The target is LecE from Alcaligenaceae, possibly shown as a single domain: MDRGEAWPLFGHFTGVVANMAQALDRERLALAQALGFTLPTLAQHYSRSYHVPLGPLEDIARAIDARGAGPLGPARLAHRYVLEDVPFGLVFQERLARLLGVDCPLLSACITLLEAVYAESFRDRNYLLAELLPEGMSAEALLAACRSACAAS
The starting binder, an 82-residue minibinder: MKKALKKFLKASPKEKLKMVKRAYRLFKRKGYSELTEEEKEQFKIALIYFSLLAIAKGEDLSEEEEEILFLSFYFFYFFRYR

Backbone model:
């Protein structure tokens, strides 16, 4: 059964999808803030990067698509980006949030939903995290090792 | 494929930082789609590893280092896709 129209999966910015994207963006911003780092919103980033007026994320995405500019290209690219963005973006961010004790329930729910939709274990596909950001390592131990490396440079 | 990861893990801390910056600069020059699979792995390692190093350095980030950290939160983050 083709369910593509019933599941507008992040590569298609309707009003409903835009609301979800903004809620995910709030979790991303909260994670960065917990690290002491202030990021522009996704809307601000795209408005600046693609030179379109700042506004609702849905309108920004539409304006970028109308120009045929940049990474908001054809819909076939959206599926390809899911296979990389979920494991190497979202799963990475979830692991970092858990290490730092930052609450990210929507991010985790989205990963779990996408694993069900694609019948893939995206959490297992990020083989880099087992070595670079292992679940058993404390945030303090990881940051101490990083500080030591910075001092040595 | 794990070639870049194995090399990275064996490298000294000083060499790891050089590898991260080299991967970022290659990405800037070629664009992601033009990277080989090994170069894409290097870039992914760079985003993960450097985000942690940047936090440990605190406020002393160069413009290049700030951009690498920025990419670690944005590059693999859907909202440019439809």
């Amino acid at each position: 059964m083709d369910r593509g129209e019933a599941w507008p999966l992040f590569g298609h910015f309707t009003g409903v999808v835009a609301n979800m994207a903004q809620a995910l963006d709030r979790e991303r911003l909260a994670l960065a803030q917990a690290l002491g780092f202030t990021l522009p919103t996704l809307a601000q980033h795209y408005s600046r990067s693609y030179h379109v007026p700042l506004g609702p994320l849905e309108d920004i995405a539409r304006a970028i698509d109308a120009r045929g500019a940049g990474p908001l290209g054809p819909a076939r690219l959206a599926h390809r980006y899911v296979l990389e963005d979920v494991p190497f973006g979202l799963v990475f961010q979830e692991r970092l949030a858990r290490l730092l004790g930052v609450d990210c329930p929507l991010l985790s729910a989205c990963i779990t939903l996408l694993e069900a939709v694609y019948a893939e274990s995206f959490r297992d596909r990020n083989y880099l995290l087992a070595e670079l950001l292992p679940e058993g390592m404390s945030a303090e131990a990881l940051l101490a090792a990083c500080r030591s490396a910075c001092a040595a440079s | 494929m794990k070639k870049a990861l194995k090399k990275f893990l064996k490298a000294s801390p000083k060499e790891k930082l050089k590898m991260v910056k080299r991967a970022y600069r290659l990405f800037k020059r070629k664009g992601y789609s033009e990277l080989t699979e090994e170069e894409k792995e290097q870039f992914k390692i760079a985003l993960i590893y450097f985000s942690l190093l940047a936090i440990a350095k605190g406020e002393d980030l160069s413009e290049e280092e700030e951009e690498i950290l920025f990419l670690s939160f944005y590059f693999f983050y859907f909202f440019r896709y439809r």

The site on the target is mostly helical and oily. Leu24, Leu35, Leu39 and Leu42 line one part of it, and Phe92, Leu128, Leu132, Leu142 and Cys146 line another. Charged and polar residues sit among them, notably Arg28, His45, Glu84 and Asp85.

The binder covers the second part with helix 3, where Ile45, Ile48 and Leu52 point at the target. Helix 4 and the loop after it, rich in Phe and Tyr, cover the first. Lys44 forms a salt bridge with target Glu84.

Every structure and every outcome here is computed, not measured, so whether any of these designs really binds is unknown. Each trial starts from the parent, the best design so far.

### Trial 1: F79S

Binder residue 79 lies in the loop after helix 4. Sort F79S into one of three bins: predicted stronger binder, weaker binder, or no change.

Result: Weaker binder, by prediction. The parent stays the starting design.

In the parent, Phe79 packs against target Phe13, Ala21, Leu24, Leu42 and Tyr46. Ser79 keeps only a slight contact with Asp85. The likely reason is that a small polar side chain cannot fill the space an aromatic ring held among oily residues.

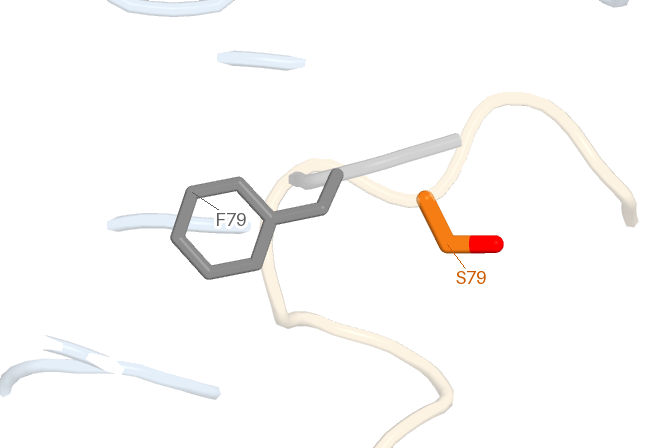
Close-up of F79S, with the old side chain in gray and the new one in orange, the old binder laid onto the new pose; any target residues would be blue, but none is close enough to be drawn. Only one of the repeated predictions is pictured each time, with dashes for its possible hydrogen bonds; the discussion ignores those that don't recur across predictions.

### Trial 2: L52F, F75N, F79L, R80I

One swap is in helix 3 and three are in the loop after helix 4. Together, are they predicted to strengthen or weaken the complex with the target?

Result: They weaken it, by a large predicted margin. The parent is unchanged.

Phe52 still packs on Leu133 and Leu142 but trades Cys146 for Leu96. Asn75 touches the target only lightly, as Phe75 did. Leu79 loses all steady contact, and Ile80 gives up the packing of Arg80 on target Tyr81. Losing the ring at 79 probably hurts, but four swaps came together, so the blame cannot be divided.

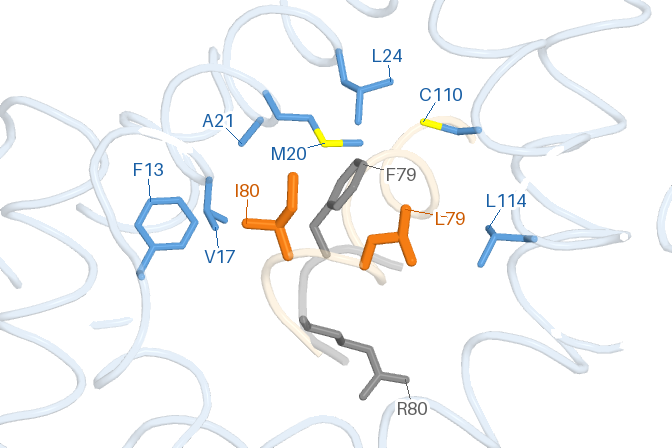
Close-up of F79L and R80I, the old binder laid onto the new pose, with target residues including Phe13, Ala21, Leu24 and Leu114.

### Trial 3: F75R

Binder residue 75 sits where helix 4 gives way to the loop. Does F75R leave predicted binding intact?

Result: No, it is predicted to impair binding. The parent stays.

Phe75 only grazes target Asp85, and so does Arg75, which forms no salt bridge despite the opposite charge. The visible losses are next door: Phe76 leaves Glu84, and Phe78 leaves Asp85 and Leu90 for Phe13. Perhaps a charged side chain here unsettles its aromatic neighbors.

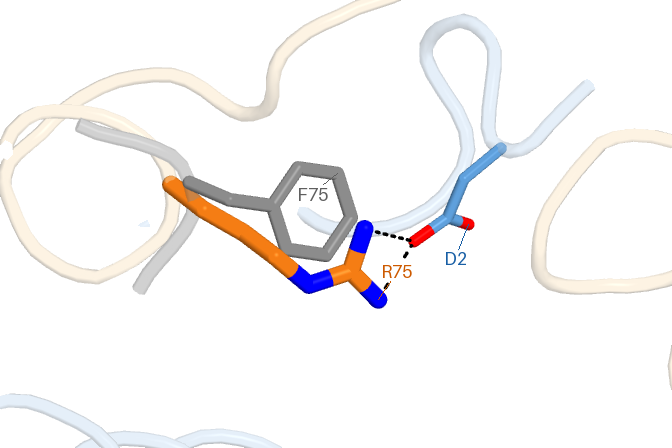
Close-up of F75R, with target Asp2 drawn.

### Trial 4: F76M

The next residue along is also a Phe. Does F76M leave predicted binding unchanged?

Result: No, binding is predicted to go down. The parent stays.

Phe76 packs on target Glu84, Asp85 and Phe88, while Met76 only brushes Asp85. The whole pose shifts, and Tyr77 loses both its packing on Leu24 and its hydrogen bond to that residue's backbone. Met is oily but has no ring, which may be why it does not hold this spot.

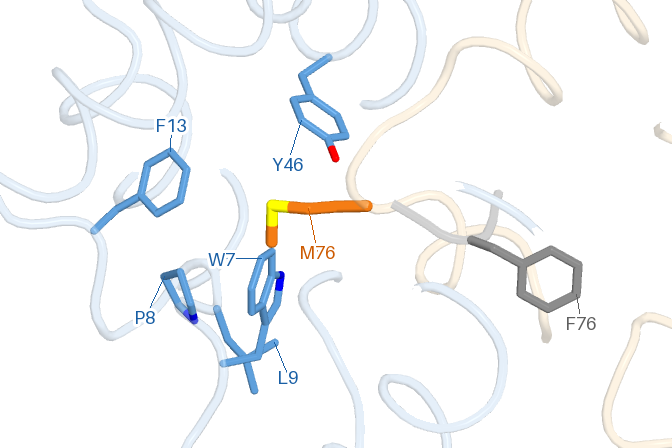
Close-up of F76M, the old binder laid onto the new pose, with target Trp7, Pro8, Leu9, Phe13 and Tyr46.

### Trial 5: K2R, L26T, I55F, F70D

These swaps are spread from the N-terminus to helix 4. Sort the set: predicted stronger binder, weaker binder, or no change?

Result: Stronger binder, by prediction. This design becomes the new parent.

Arg2 packs on target Tyr127 just as Lys2 did, and residue 26 has no steady contact before or after. Phe55 keeps Leu35 and Leu143 and adds Leu100. Asp70 gives up the packing of Phe70 on Leu39, Pro40 and His45 but gains a hydrogen bond to His45. A larger ring at 55 and a polar partner for His45 both look plausible as causes, though the trial cannot separate them.

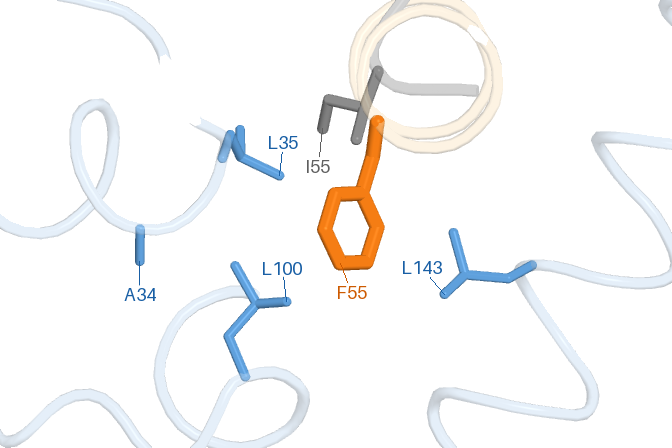
Close-up of I55F, with target Ala34, Leu35, Leu100 and Leu143.

### Trial 6: K44R

Binder residue 44 is in helix 3. Is K44R predicted to strengthen or weaken the complex?

Result: It weakens it, by prediction. The parent stays.

Arg44 keeps both the salt bridge with target Glu84 and the packing on Phe88. Nearby, binder Tyr32 loses its packing on Glu84. The charge is the same, so the bulkier Arg head group may crowd this spot, but the contacts give only a partial explanation.

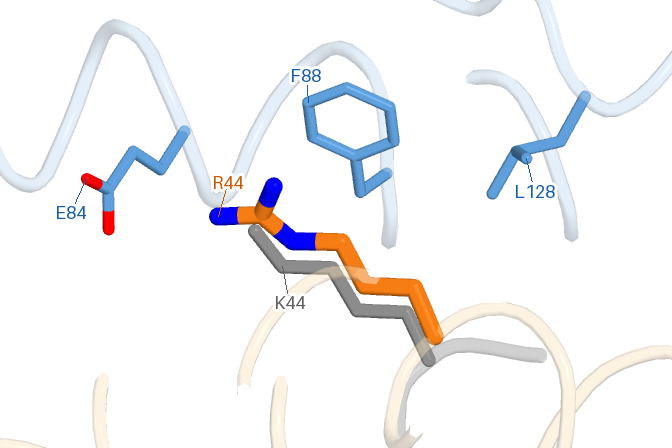
Close-up of K44R, with target Glu84, Phe88 and Leu128.

### Trial 7: R2K, F55L, A56L, Y77F

One swap is at the N-terminus, two are in helix 3 and one is in the last loop. Do they leave predicted binding intact?

Result: No, they are predicted to impair it badly. The parent stays.

Lys2 still packs on Tyr127. Leu55 keeps its neighbors and adds Leu142, and Leu56 adds Cys150. Phe77, however, loses the hydrogen bond that Tyr77 makes to the backbone of target Leu24, along with packing on Leu90. Removing a hydroxyl removes that bond, a likely part of the cost, though the other swaps may share it.

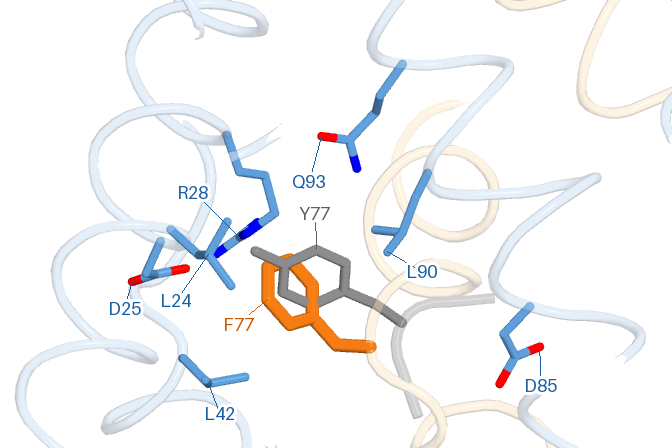
Close-up of Y77F, with target residues including Leu24, Arg28, Leu42, Asp85 and Leu90.

### Trial 8: Y32R, E41M, S51R, R80H

Here the swaps fall in the loop before helix 3, in helix 3 itself and in the last loop. Do they leave predicted binding unchanged?

Result: No, binding is predicted to go down sharply. The parent stays.

In the parent, Tyr32 hydrogen-bonds to target Glu84, Glu41 hydrogen-bonds to Tyr127, and binder Arg80 forms salt bridges with Glu84 and Asp85. With the swaps, the model cannot place the binder reliably, so new contacts cannot be read. Losing several polar partners at once may contribute, but no single swap can be blamed.

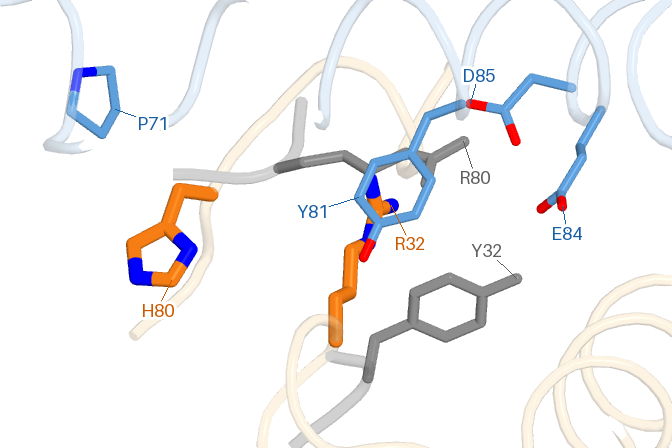
Close-up of R80H and Y32R, with target Pro71, Tyr81, Glu84 and Asp85.

### Trial 9: S33D

Binder residue 33 is in the loop before helix 3 and has no steady contact in the parent. Sort S33D: predicted stronger binder, weaker binder, or no change?

Result: Stronger binder, by prediction. It becomes the new parent.

Asp33 makes only a light contact with target Arg80. Elsewhere, the salt bridge to target Asp85 passes from binder Arg80 to binder Arg82, Leu69 reaches Leu39, and Asp70 also packs on Pro40. A negative charge near a target Arg is a reasonable cause, though the direct contact is slight.

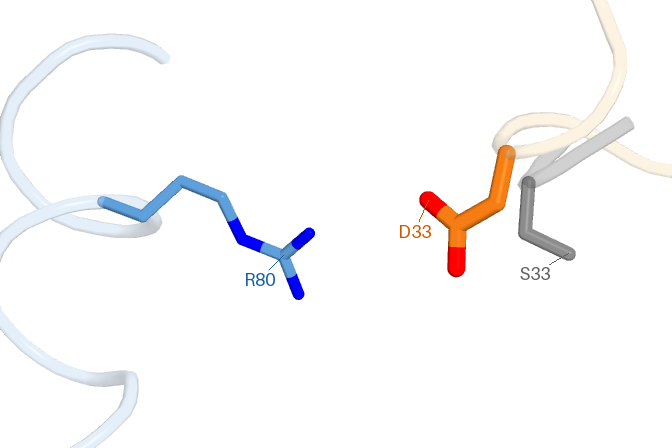
Close-up of S33D, with target Arg80.

### Trial 10: L5A, L17M, Y32R, F55L

These swaps touch helices 1, 2 and 3 and the loop before helix 3. Are they predicted to strengthen or weaken the complex?

Result: They weaken it, by a large predicted margin. The parent stays.

Leu5 packs on target Tyr127, Leu128, Glu131 and Leu132, while Ala5 only skims Leu128. Met17 loses Ser153. Arg32 trades Glu84 for Tyr81 and a salt bridge with Asp85, and Leu55 loses Leu100 but gains Leu142. The pose shifts too. Shrinking the oily side chain at 5 probably costs something, but the shares are unknown.

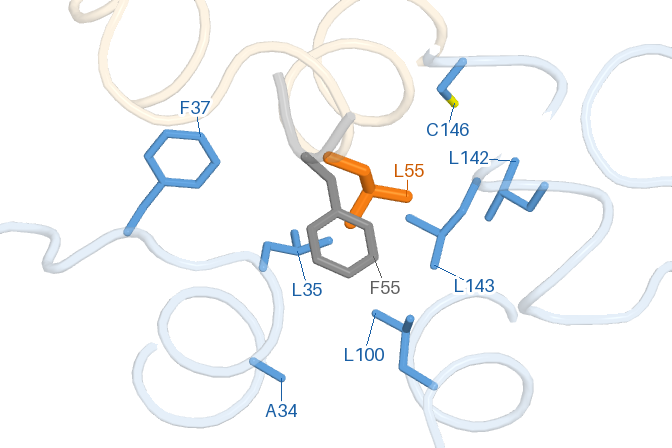
Close-up of F55L, with target residues including Leu35, Phe37, Leu100, Leu142 and Leu143.

### Trial 11: K44R

This swap returns, now on a parent that carries Asp33. Does K44R leave predicted binding intact this time?

Result: No, it is predicted to impair binding, and by a large margin. The parent stays.

Arg44 again keeps its salt bridge with Glu84 and its packing on Phe88. The pose shifts, however: Ile48 loses Leu133, Ala56 loses Arg147 and Leu69 loses Leu39. As before, the bulkier head group may fit poorly even though the charge is right.

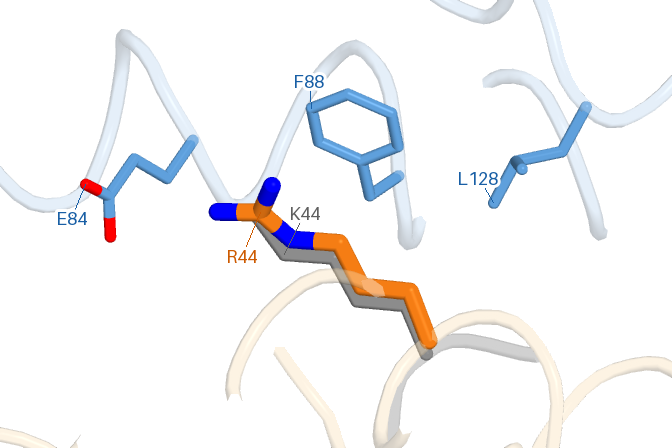
Close-up of K44R on the later parent, with target Glu84, Phe88 and Leu128.

### Trial 12: L53A, F73L, Y74H, F78I

One swap is in helix 3, two are in helix 4 and one is in the last loop. Do they leave predicted binding unchanged?

Result: No, binding is predicted to go down sharply. The parent stays.

Phe73 packs on six target residues, among them Arg28, Leu35 and Leu96. Leu73 keeps only Leu31 and Leu39, adds Ala32, and loses the backbone hydrogen bond to Gln93. His74 drops Leu42. Ile78 leaves Phe10, Leu24, Asp85 and Leu90 for Tyr81 and Glu84. Replacing two Phe rings with smaller side chains is a probable cause, not an isolated one.

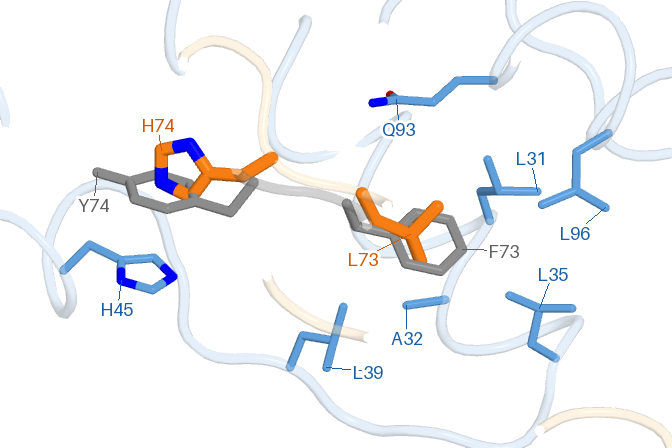
Close-up of F73L and Y74H, with target residues including Leu31, Leu35, Leu39, His45 and Gln93.

### Trial 13: E59D

Binder residue 59 sits in the loop between helices 3 and 4. Sort E59D: predicted stronger binder, weaker binder, or no change?

Result: Weaker binder, by a large predicted margin. The parent stays.

Neither Glu59 nor Asp59 has a steady contact with the target, and the charge is the same. Some packing fades elsewhere: Leu52 on Cys146, Leu69 on Leu39, and Asp70 on Pro40. These contacts do not explain so large a drop.

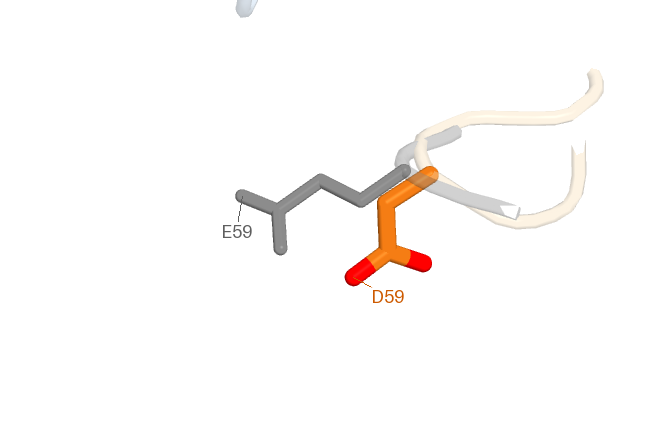
Close-up of E59D, where no target residue is close enough to be drawn.

### Trial 14: D70E

Binder residue 70 is in helix 4. Is D70E predicted to strengthen or weaken the complex?

Result: It weakens it, by a large predicted margin. The parent stays.

Asp70 hydrogen-bonds to target His45 and packs on Pro40. Glu70 does neither, packing on Leu39 instead. Phe73 also loses its contacts with Gln93. Both acids carry the same charge, so the longer side chain is the likely problem.

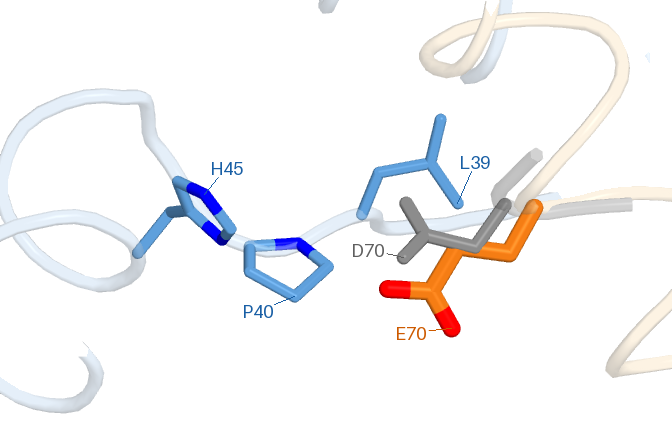
Close-up of D70E, with target Leu39, Pro40 and His45.

### Trial 15: L52I

Binder residue 52 is in helix 3. Does L52I leave predicted binding intact?

Result: No, it is predicted to impair binding. The parent stays.

Ile52 packs on the same three target residues as Leu52: Leu133, Leu142 and Cys146. The losses lie farther off, where Phe73 leaves Arg28 and Tyr77 loses its hydrogen bond to the backbone of Asp25. Ile is as oily as Leu but branches differently, which might matter; the local contacts do not show it.

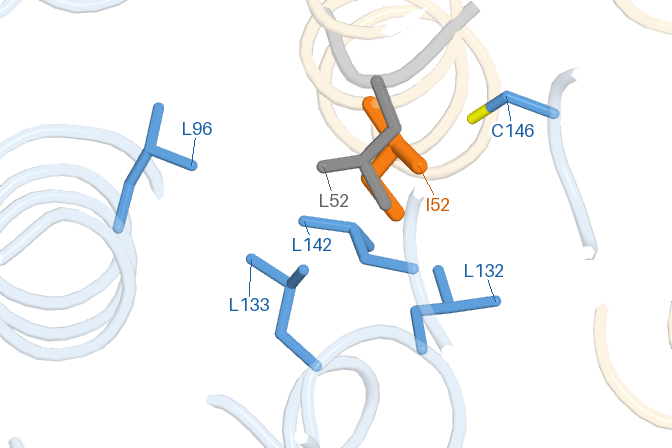
Close-up of L52I, with target Leu96, Leu132, Leu133, Leu142 and Cys146.

### Trial 16: F78L

Binder residue 78 is in the loop after helix 4. Does F78L leave predicted binding unchanged?

Result: No, binding is predicted to go down sharply. The parent stays.

Phe78 packs on target Phe10, Leu24, Asp85 and Leu90. Leu78 loses all four and rests on His45 instead, while Asp70 loses its hydrogen bond to that same His45. Leu is oily but smaller and lacks a ring, so it probably cannot fill the same place.

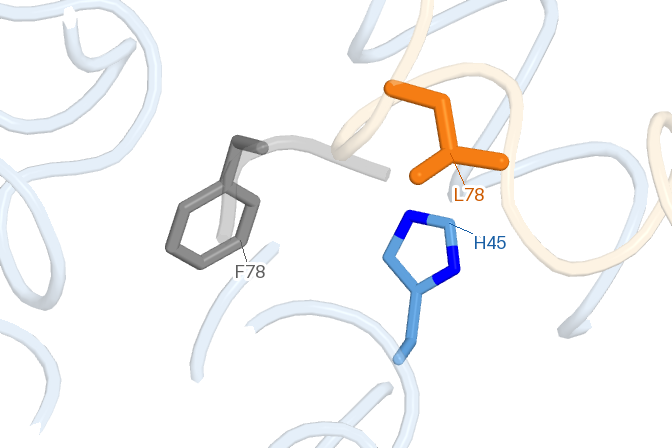
Close-up of F78L, the old binder laid onto the new pose, with target His45.

### Trial 17: L9M, Y74Q, F76M, R80W

These swaps run from helix 1 to the last loop. Sort the set: predicted stronger binder, weaker binder, or no change?

Result: Weaker binder, by a large predicted margin. The parent stays.

Met9 still packs on target Glu131. Gln74 loses the packing of Tyr74 on Leu42 and His45, keeping only light contacts. Met76 keeps Asp85 and gains Leu90 but loses Glu84 and Phe88, and Trp80 makes only a light contact, as Arg80 did. The lost rings at 74 and 76 may both matter, but the set does not separate them.

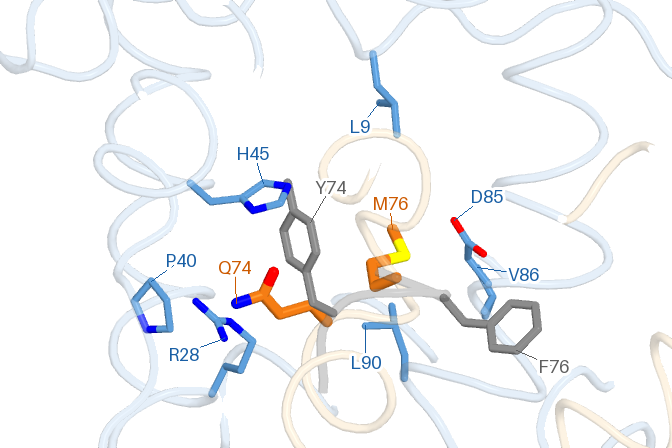
Close-up of F76M and Y74Q, with target residues including Arg28, Pro40, His45, Asp85 and Leu90.

### The best design

The best design overall is the parent set in Trial 9. It differs from the start by K2R, L26T, S33D, I55F and F70D, and is predicted to bind far better: MRKALKKFLKASPKEKLKMVKRAYRTFKRKGYDELTEEEKEQFKIALIYFSLLAFAKGEDLSEEEEEILDLSFYFFYFFRYR

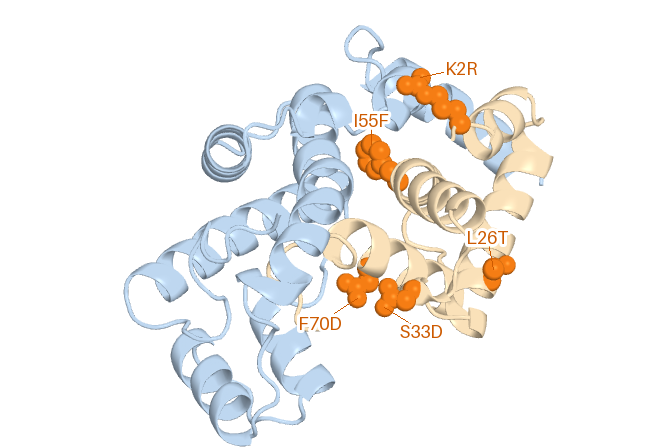
The whole final complex, with the target in pale blue, the binder in pale orange, and the side chains that differ from the start as orange spheres.

### What this target wants from a binder

The predictions favor aromatic side chains from helix 4 into the last loop. Phe76, Phe78 and Phe79 each look worth keeping: replacing any of them alone, with Met, Leu and Ser respectively, is predicted to weaken binding. Phe73 and Tyr77 probably belong with them, though each was changed only alongside other swaps. Position 75 touches little, yet Arg there is still disfavored.

In helix 3, the predictions favor Leu at 52 over Ile, and Lys at 44 over Arg on both parents tried, even though Arg keeps the salt bridge with target Glu84. Phe at 55 came in with a favorable set, and Leu there appeared only in unfavorable ones, so its value is likely but not isolated.

Polar groups need the right length as well as the right charge. Asp at 70 suits target His45, and Glu is disfavored there. Asp at 33, near target Arg80, is favored on its own evidence. Keeping Tyr32 beside target Glu84 seems prudent, since Arg there appeared only in sets predicted to be much weaker.

What to avoid, then, is trimming the aromatic rings, or assuming that a similar side chain is a safe one. E59D is the caution: it is a mild swap away from the interface, with a large predicted loss that the contacts leave unexplained.